The starting design is an 89-residue minibinder that rests against the Holliday junction resolvase RecU mainly through its first and fourth helices.

Target sequence: MSYANRGKWLESVITHVNQIYEMNNKAIIRKVPTDINYNTRTGKAFFKAKGMVDFVGISNGKMIAFDAKNTKGKSIPFNNIQPHQVDYLQKIKAHGGAAFLLIYFERYQELYALDIDEYVGLEETLDRKSIPYSYFENIEPVQSRNGIAFDYLDIM

Starting design: MDREELEQARQALQAPPNVLIKYFQGNLTKEDFEEFLEEAREYARQYPKLDYDEVERLAEELIDAFDSGDDDEFFEYYDELFDLLYEAL

Folding the sequences together gives this model.
């Protein structure tokens, strides 16, 4: 398995699941494109990536926003999520949206949805730099349901 | 398209993300993958808006990528097949 594809496959699965959600009229959710800007002084292209997360959309009048992360270890480090991404997700939640992280544990072949307020609460209360997999052992992983692999909206 | 054909197309589209998950988990057998590809071919035979020759070409490229272990090619042809099936609706 090439190194170039290890992180991209989860985004592809989510993108395909999102297309199926749209076909089934359950949700419209899209990957946020990377903004590209040009510095006219230097002639260089640069990415304007601040202020948003990977996926945003709407279902039944409710905004949906989330990031997807992989980990190869037995935990998900808090520093894998940028502070501006946390801030954005919390703002969506404060406006009545659903805001969360999708976390794939490669070691356990399991995907979990974690509400952003719960994520922040864990960062404030755990005496650790990461959330251990043991936190997730009593939580139902995202299932293949209704003919949809990684039916992540079903847990919400 | 009549209601039965639409439902069959929807079911065919729901299988591809599971195939990609199994592939990268290391849990996709060649037998299961060939079964998926034959289902896609059968769907293309029954659904006139799908370009059967293009589905057949992609199936051949996917088998070659699977056999060679070329994850980049597998990923690219898989995405192309999914888009073809999705756009036919």
């Amino acid at each position: 398995m090439s190194y170039a594809n290890r992180g991209k496959w989860l985004e592809s699965v989510i993108t395909h699941v999102n297309q199926i959600y749209e076909m089934n009229n359950k949700a419209i959710i899209r990957k946020v494109p990377t903004d590209i800007n040009y510095n006219t002084r230097t002639g260089k292209a640069f990415f304007k990536a601040k202020g948003m997360v990977d996926f945003v959309g709407i279902s039944n009048g409710k905004m949906i926003a989330f990031d997807a992360k992989n980990t190869k270890g037995k935990s998900i480090p808090f520093n894998n999520i940028q502070p501006h991404q946390v801030d954005y997700l919390q703002k969506i939640k404060a406006h009545g949206g659903a805001a969360f992280l999708l976390i794939y544990f490669e070691r356990y072949q399991e995907l979990y949805a974690l509400d952003i307020d719960e994520y922040v609460g864990l960062e404030e209360t755990l005496d650790r730099k990461s959330i251990p997999y043991s936190y997730f052992e009593n939580i139902e992983p995202v299932q293949s349901r209704n003919g949809i692999a990684f039916d992540y909206l079903d847990i919400m | 398209m009549d209601r039965e054909e639409l439902e069959q197309a929807r079911q065919a589209l729901q299988a591809p993300p599971n195939v990609l998950i199994k592939y990268f988990q290391g849990n996709l057998t060649k037998e299961d993958f060939e079964e998926f590809l034959e289902e896609a071919r059968e769907y293309a035979r029954q659904y006139p808006k799908l370009d059967y020759d293009e589905v057949e070409r992609l199936a051949e490229e996917l088998i070659d990528a699977f056999d060679s272990g070329d994850d980049d090619e597998f990923f690219e042809y898989y995405d192309e097949l999914f888009d073809l099936l999705y756009e036919a609706l």

Every structure and effect described here comes from computational prediction, and none is measured.

On binder helix 1, R10, L13 and Q14 lie against the target's I20, M23, N24 and G147. The binder's L20, I21 and F24 cover a hydrophobic patch formed by target M1, W9, V13 and F150, while its Q25 and loop residue N27 hydrogen-bond to a target strand at Q109. On helix 4, binder D71 and D72 meet the target's N-terminus, and binder F75, Y78, D79, F82 and Y86 follow the target helix from K8 to Q19.

Each swap changes a binder residue in the baseline, meaning the best design so far.

After F24V, how well is this binder predicted to bind?

Result: Probably about as well as before, so the baseline stands. Phenylalanine lies against target M1 and W9, whereas valine reaches only W9. Elsewhere, binder N18 gains contact with target A149 and binder L89 leaves target M23. The aromatic ring seems dispensable.

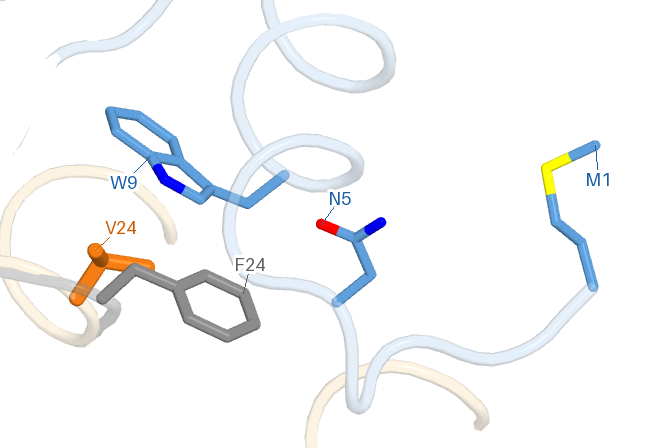
F24V is shown with the old side chain in gray, the new one in orange, and target M1, N5 and W9 in blue. Here and below, any dashes link polar atoms that lie close in one sampled model; a bond that most other predictions lack is treated as absent in the text.

Would the P17A variant be expected to hurt the binder's grip on the target?

Result: No, predicted binding holds steady, and proline stays. It only grazes target V13, H16, I20 and A149, and alanine grazes all of these but I20. Either compact side chain appears to fit.

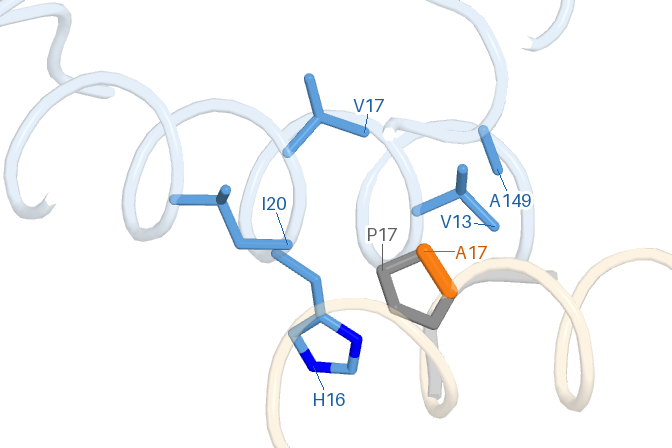
P17A is shown among target V13, H16, I20 and A149.

Does the D72E variant gain or lose predicted affinity for the target?

Result: Neither; computed affinity is about unchanged, and the swap is not kept. Aspartate hydrogen-bonds to target S2 and N5, while the longer glutamate merely brushes N5. Those bonds may matter little so long as the negative charge remains.

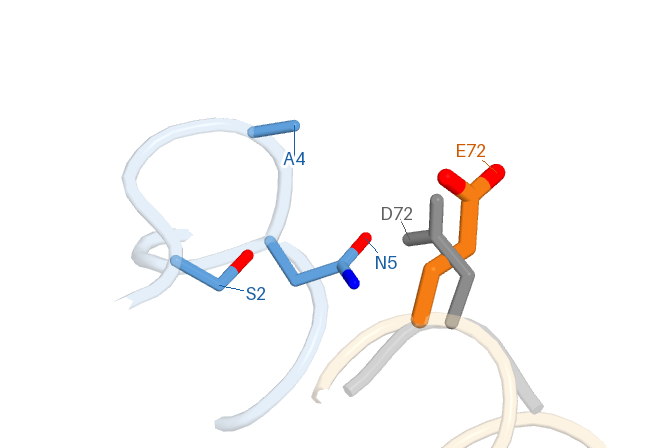
D72E is shown beside target S2, A4 and N5.

If the binder carried P17H, would its modelled binding get stronger?

Result: No, it is predicted to weaken, so proline remains. Proline sits lightly against target V13, H16, I20 and A149, but the histidine design cannot be placed reliably. Since alanine is tolerated, a bulky ring may crowd this spot, though no dependable contacts confirm it.

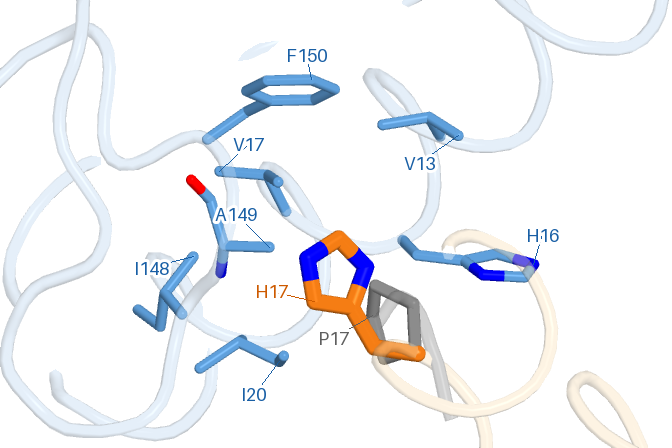
P17H is shown with nearby target residues, including V13, H16, I20 and F150.

After Y78S, how well is this binder expected to bind?

Result: Far better than before, by prediction, and this design becomes the baseline. Tyrosine leans on target H16, whereas serine has no lasting contact with the target. Binder N18 gains a hydrogen bond to the target's G147 backbone and contact with A149, while binder L89 leaves target M23. Removing the large ring may let the binder settle more favorably.

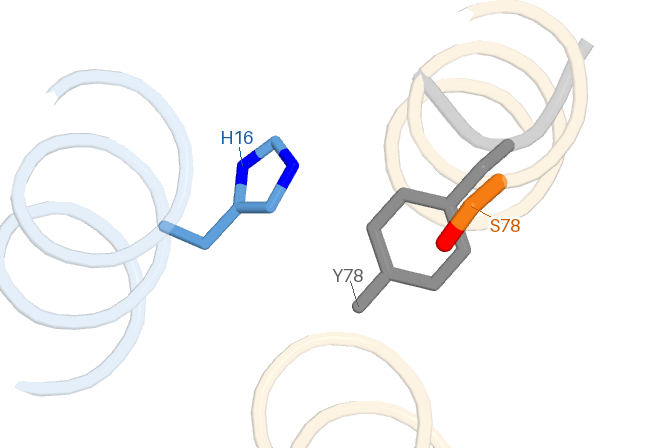
Y78S is shown next to target H16.

Would the D72N variant hurt the binder's predicted grip?

Result: Yes, modelled binding weakens, and aspartate stays. In this baseline it only brushes target S2 and N5. Asparagine hydrogen-bonds to N5, but binder N18 loses its hold on target G147 and A149. Given that glutamate is tolerated, the missing negative charge is a plausible cause.

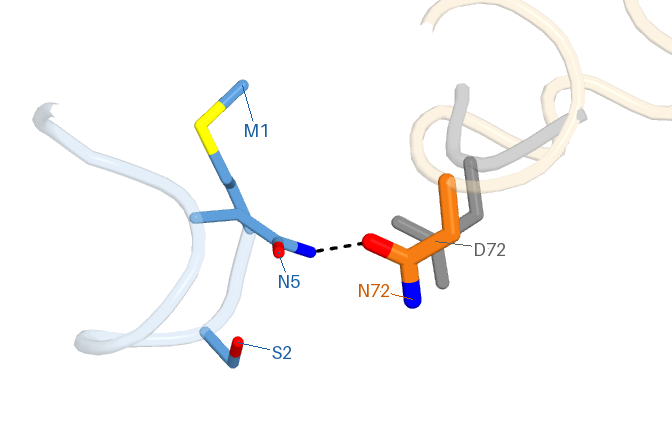
D72N is shown near target M1, S2 and N5.

Does the L20V variant gain or lose computed affinity?

Result: It gains predicted affinity, making Y78S+L20V the baseline. Leucine contacts target V13, and valine nestles against both W9 and V13. Its shorter side chain, branched close to the backbone, may fit this hydrophobic patch more snugly.

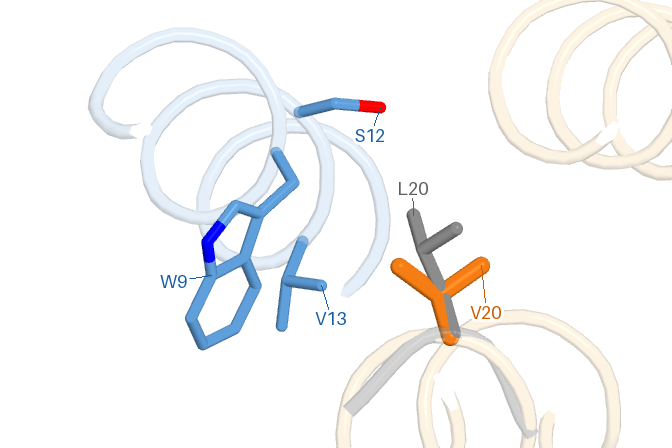
L20V is shown facing target W9, S12 and V13.

If the binder carried R10Y, would its predicted binding get stronger?

Result: No, it is expected to weaken sharply, so arginine is retained. Both side chains touch target M23 and N24 and hydrogen-bond to N24, and tyrosine also reaches target I20. The contacts do not explain the drop; arginine's charge or flexibility may matter.

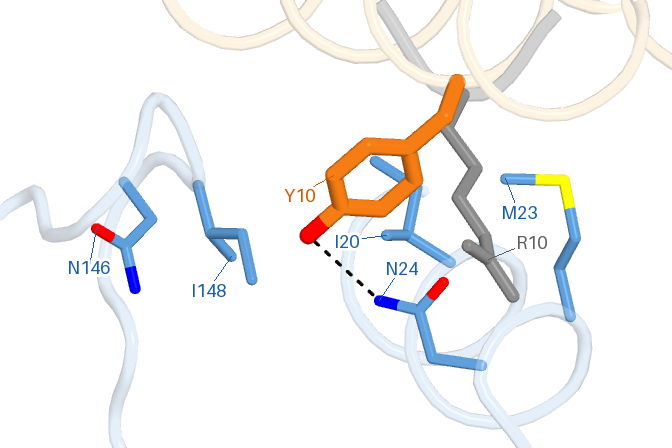
R10Y is shown with target residues including I20, M23 and N24.

After Q25K, how well does this binder bind in the prediction?

Result: Probably less well, and the swap is dropped. Lysine keeps the contacts with target Q109 and adds a hydrogen bond to its backbone. However, glutamine's bond to target Y104 disappears, as does the bond from binder N27 to target Q109. A neutral amide, able to donate and accept hydrogen bonds, seems better suited here.

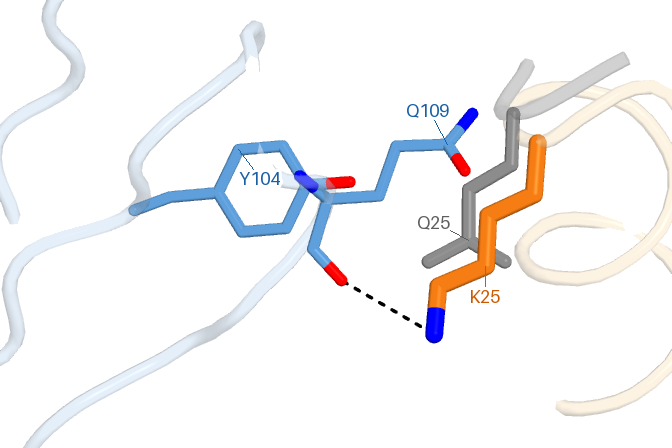
Q25K is shown beside target Y104 and Q109.

Would the D83T variant hurt the binder's modelled grip?

Result: Yes, predicted binding weakens greatly, and the baseline stands. Aspartate only skims target H16, and threonine makes no consistent contact. So small a change in contact does not account for the loss, which may instead involve charge or threonine's poor fit in helices.

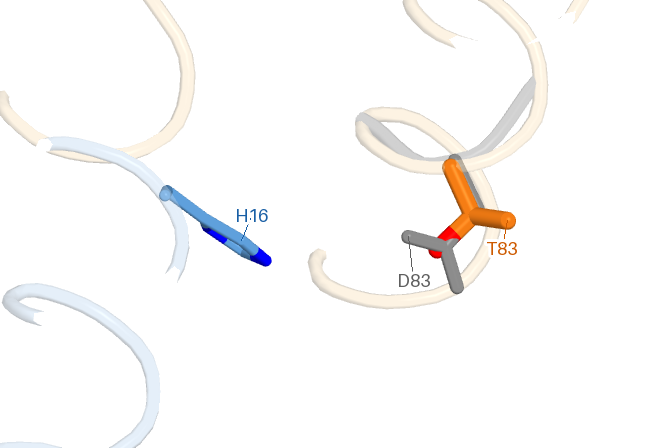
D83T is shown near target H16.

Is the N18Y variant predicted to gain or lose affinity?

Result: It loses computed affinity, so asparagine stays. Asparagine hydrogen-bonds to the target's G147 backbone and touches A149. Tyrosine spreads over target S144, G147, I148 and A149 without that bond, and binder I21 loses contact with target A149. A well-placed hydrogen bond appears worth more than broad coverage of this loop.

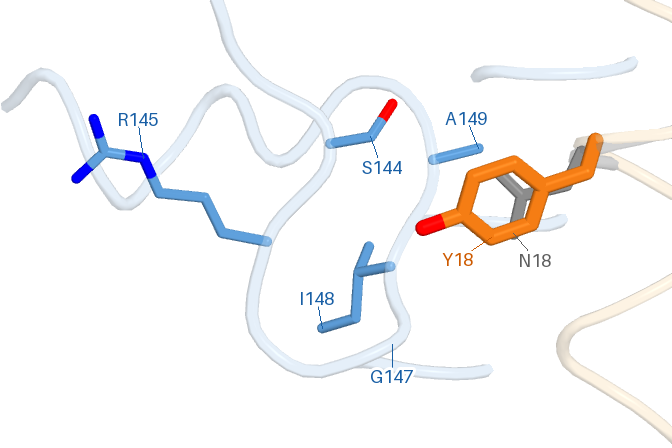
N18Y is shown with target residues including S144, G147, I148 and A149.

If the binder carried D72L, would its computed binding get stronger?

Result: No, it is predicted to weaken, and the swap is set aside. In the current baseline, aspartate hydrogen-bonds to target N5, which leucine can only rest against. Asparagine makes such a bond and still fares worse, while glutamate holds level without it, so lost charge is the more consistent explanation.

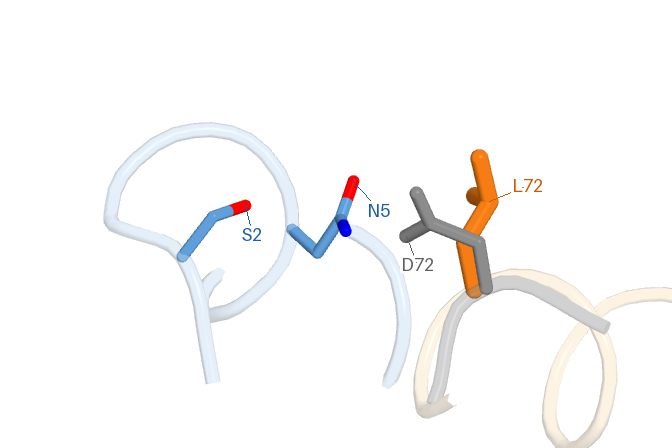
D72L is shown alongside target S2 and N5.

After Q11M, how well is this binder predicted to bind?

Result: Probably about as well as before, leaving the baseline unchanged. Neither glutamine nor methionine stays in contact with the target, so the added hydrophobic surface presumably has nothing to bury itself against at the interface.

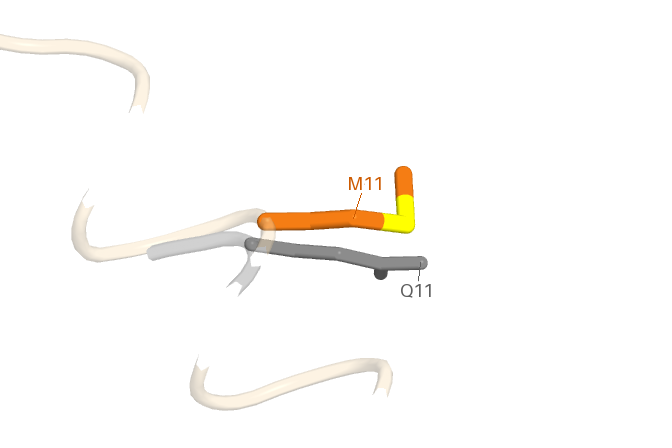
Q11M is shown with no target residue close enough to be drawn.

Would the D83N variant be expected to hurt the binder's grip?

Result: Yes, computed binding falls steeply, and aspartate remains. A faint contact with target H16 gives way to a faint one with Q19, and binder N18 slips off target A149. Asparagine is close to aspartate in size but, like threonine, neutral. This suggests that the charge matters, perhaps acting at a distance or within the binder.

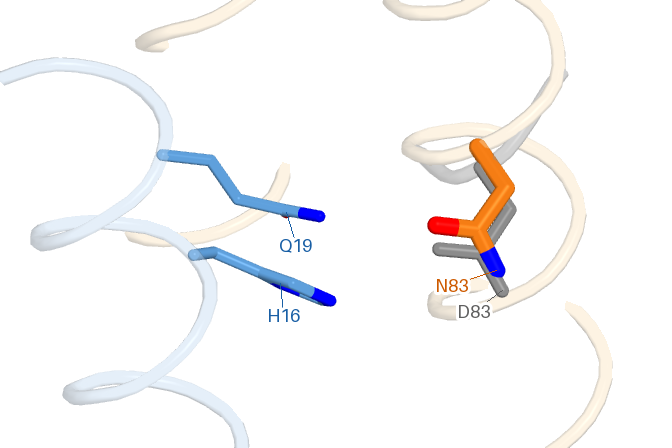
D83N is shown near target H16 and Q19.

Does the D71E variant gain or lose modelled affinity?

Result: Neither; predicted affinity is about the same, and the swap is not carried forward. Aspartate now just grazes target M1 and N5, while glutamate forms a salt bridge with target R6. The cost of shedding water and fixing flexible side chains may cancel the attraction.

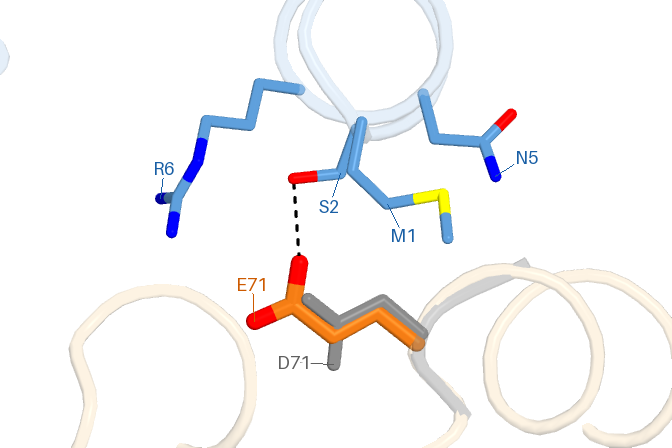
D71E is shown with target M1, S2, N5 and R6.

If the binder carried Y86Q, would its predicted binding get stronger?

Result: No, it is expected to become much weaker, so tyrosine stays. The ring lies against target Q19, which glutamine scarcely reaches. A broad, rigid surface probably supports this end of helix 4 in a way that a slim, flexible side chain cannot.

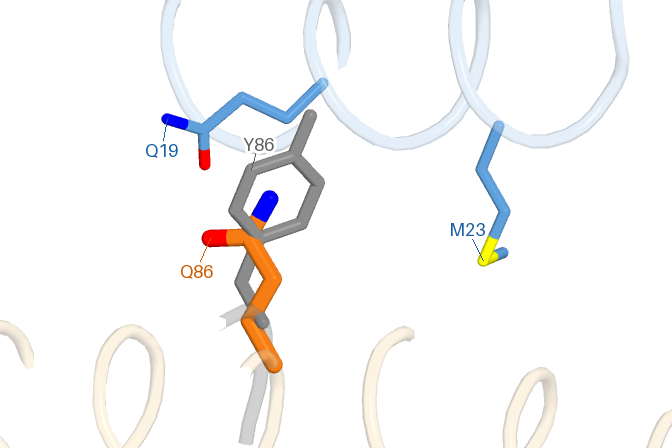
Y86Q is shown beside target Q19 and M23.

After F82W, how well is this binder expected to bind?

Result: Far less well, by prediction, and phenylalanine is kept. Both rings contact target H16, Q19 and I20. Tryptophan adds a hydrogen bond to Q19, but binder N18 loses its bond to the target's G147 backbone. The larger ring may shift the binder enough to disturb helix 1.

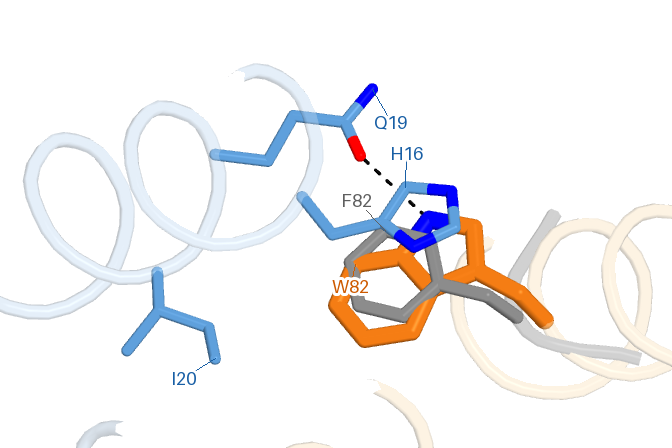
F82W is shown against target H16, Q19 and I20.

Would the L13Y variant hurt the binder's computed grip?

Result: Yes, predicted binding weakens severely, and leucine stays. Leucine rests on target M23, while the tyrosine design has no trustworthy placement from which to read contacts. The larger, more polar side chain may simply not fit.

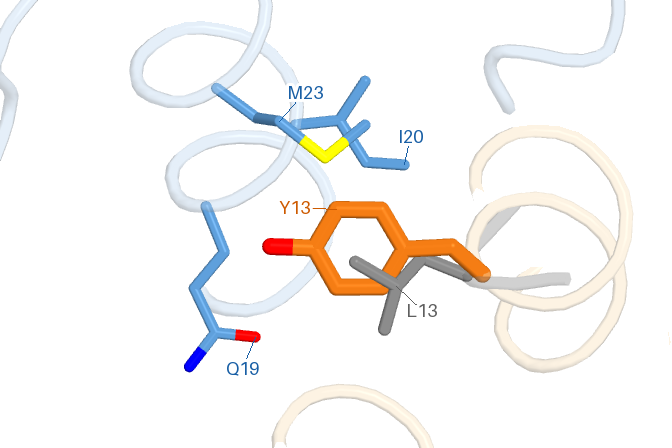
L13Y is shown near target Q19, I20 and M23.

The best design overall is Y78S+L20V, which is predicted to bind far better than the starting design and has a confidently modelled interface.

Final design: MDREELEQARQALQAPPNVVIKYFQGNLTKEDFEEFLEEAREYARQYPKLDYDEVERLAEELIDAFDSGDDDEFFEYSDELFDLLYEAL

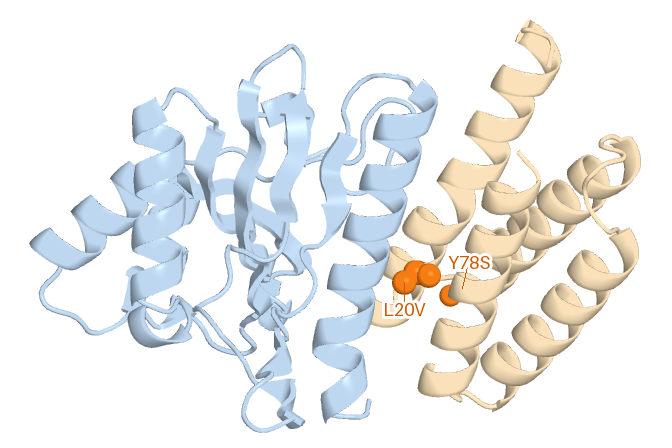
The final complex is shown with the target in pale blue, the binder in pale orange, and the changed binder side chains V20 and S78 as orange spheres.

The predictions favor a binder that covers RecU's N-terminal helix with closely fitted, largely hydrophobic side chains. On helix 1, that means valine at 20 against target W9 and V13, and leucine at 13 against target M23. On helix 4, it means phenylalanine at 82 over target H16, Q19 and I20, tyrosine at 86 on target Q19, and a small serine at 78. Binder I21, F75 and D79 also sit in the modelled interface, although no swap tests them.

Around this core, the predictions favor particular polar groups: arginine at 10 by target N24, asparagine at 18 for the target's G147 backbone, and glutamine at 25 for target Y104 and Q109. They also favor an acidic side chain at binder position 72 and especially aspartate at 83, despite its faint direct contact. Binder positions 11, 24 and 71 tolerate the swaps tried, and position 17 accepts proline or alanine.

The changes to avoid, on these predictions, are larger rings at binder positions 10, 13, 17, 18 and 82, lysine at 25, neutral side chains at 72 and 83, and loss of the ring at 86. An added contact does not by itself improve modelled binding, and both gains come from making a side chain smaller.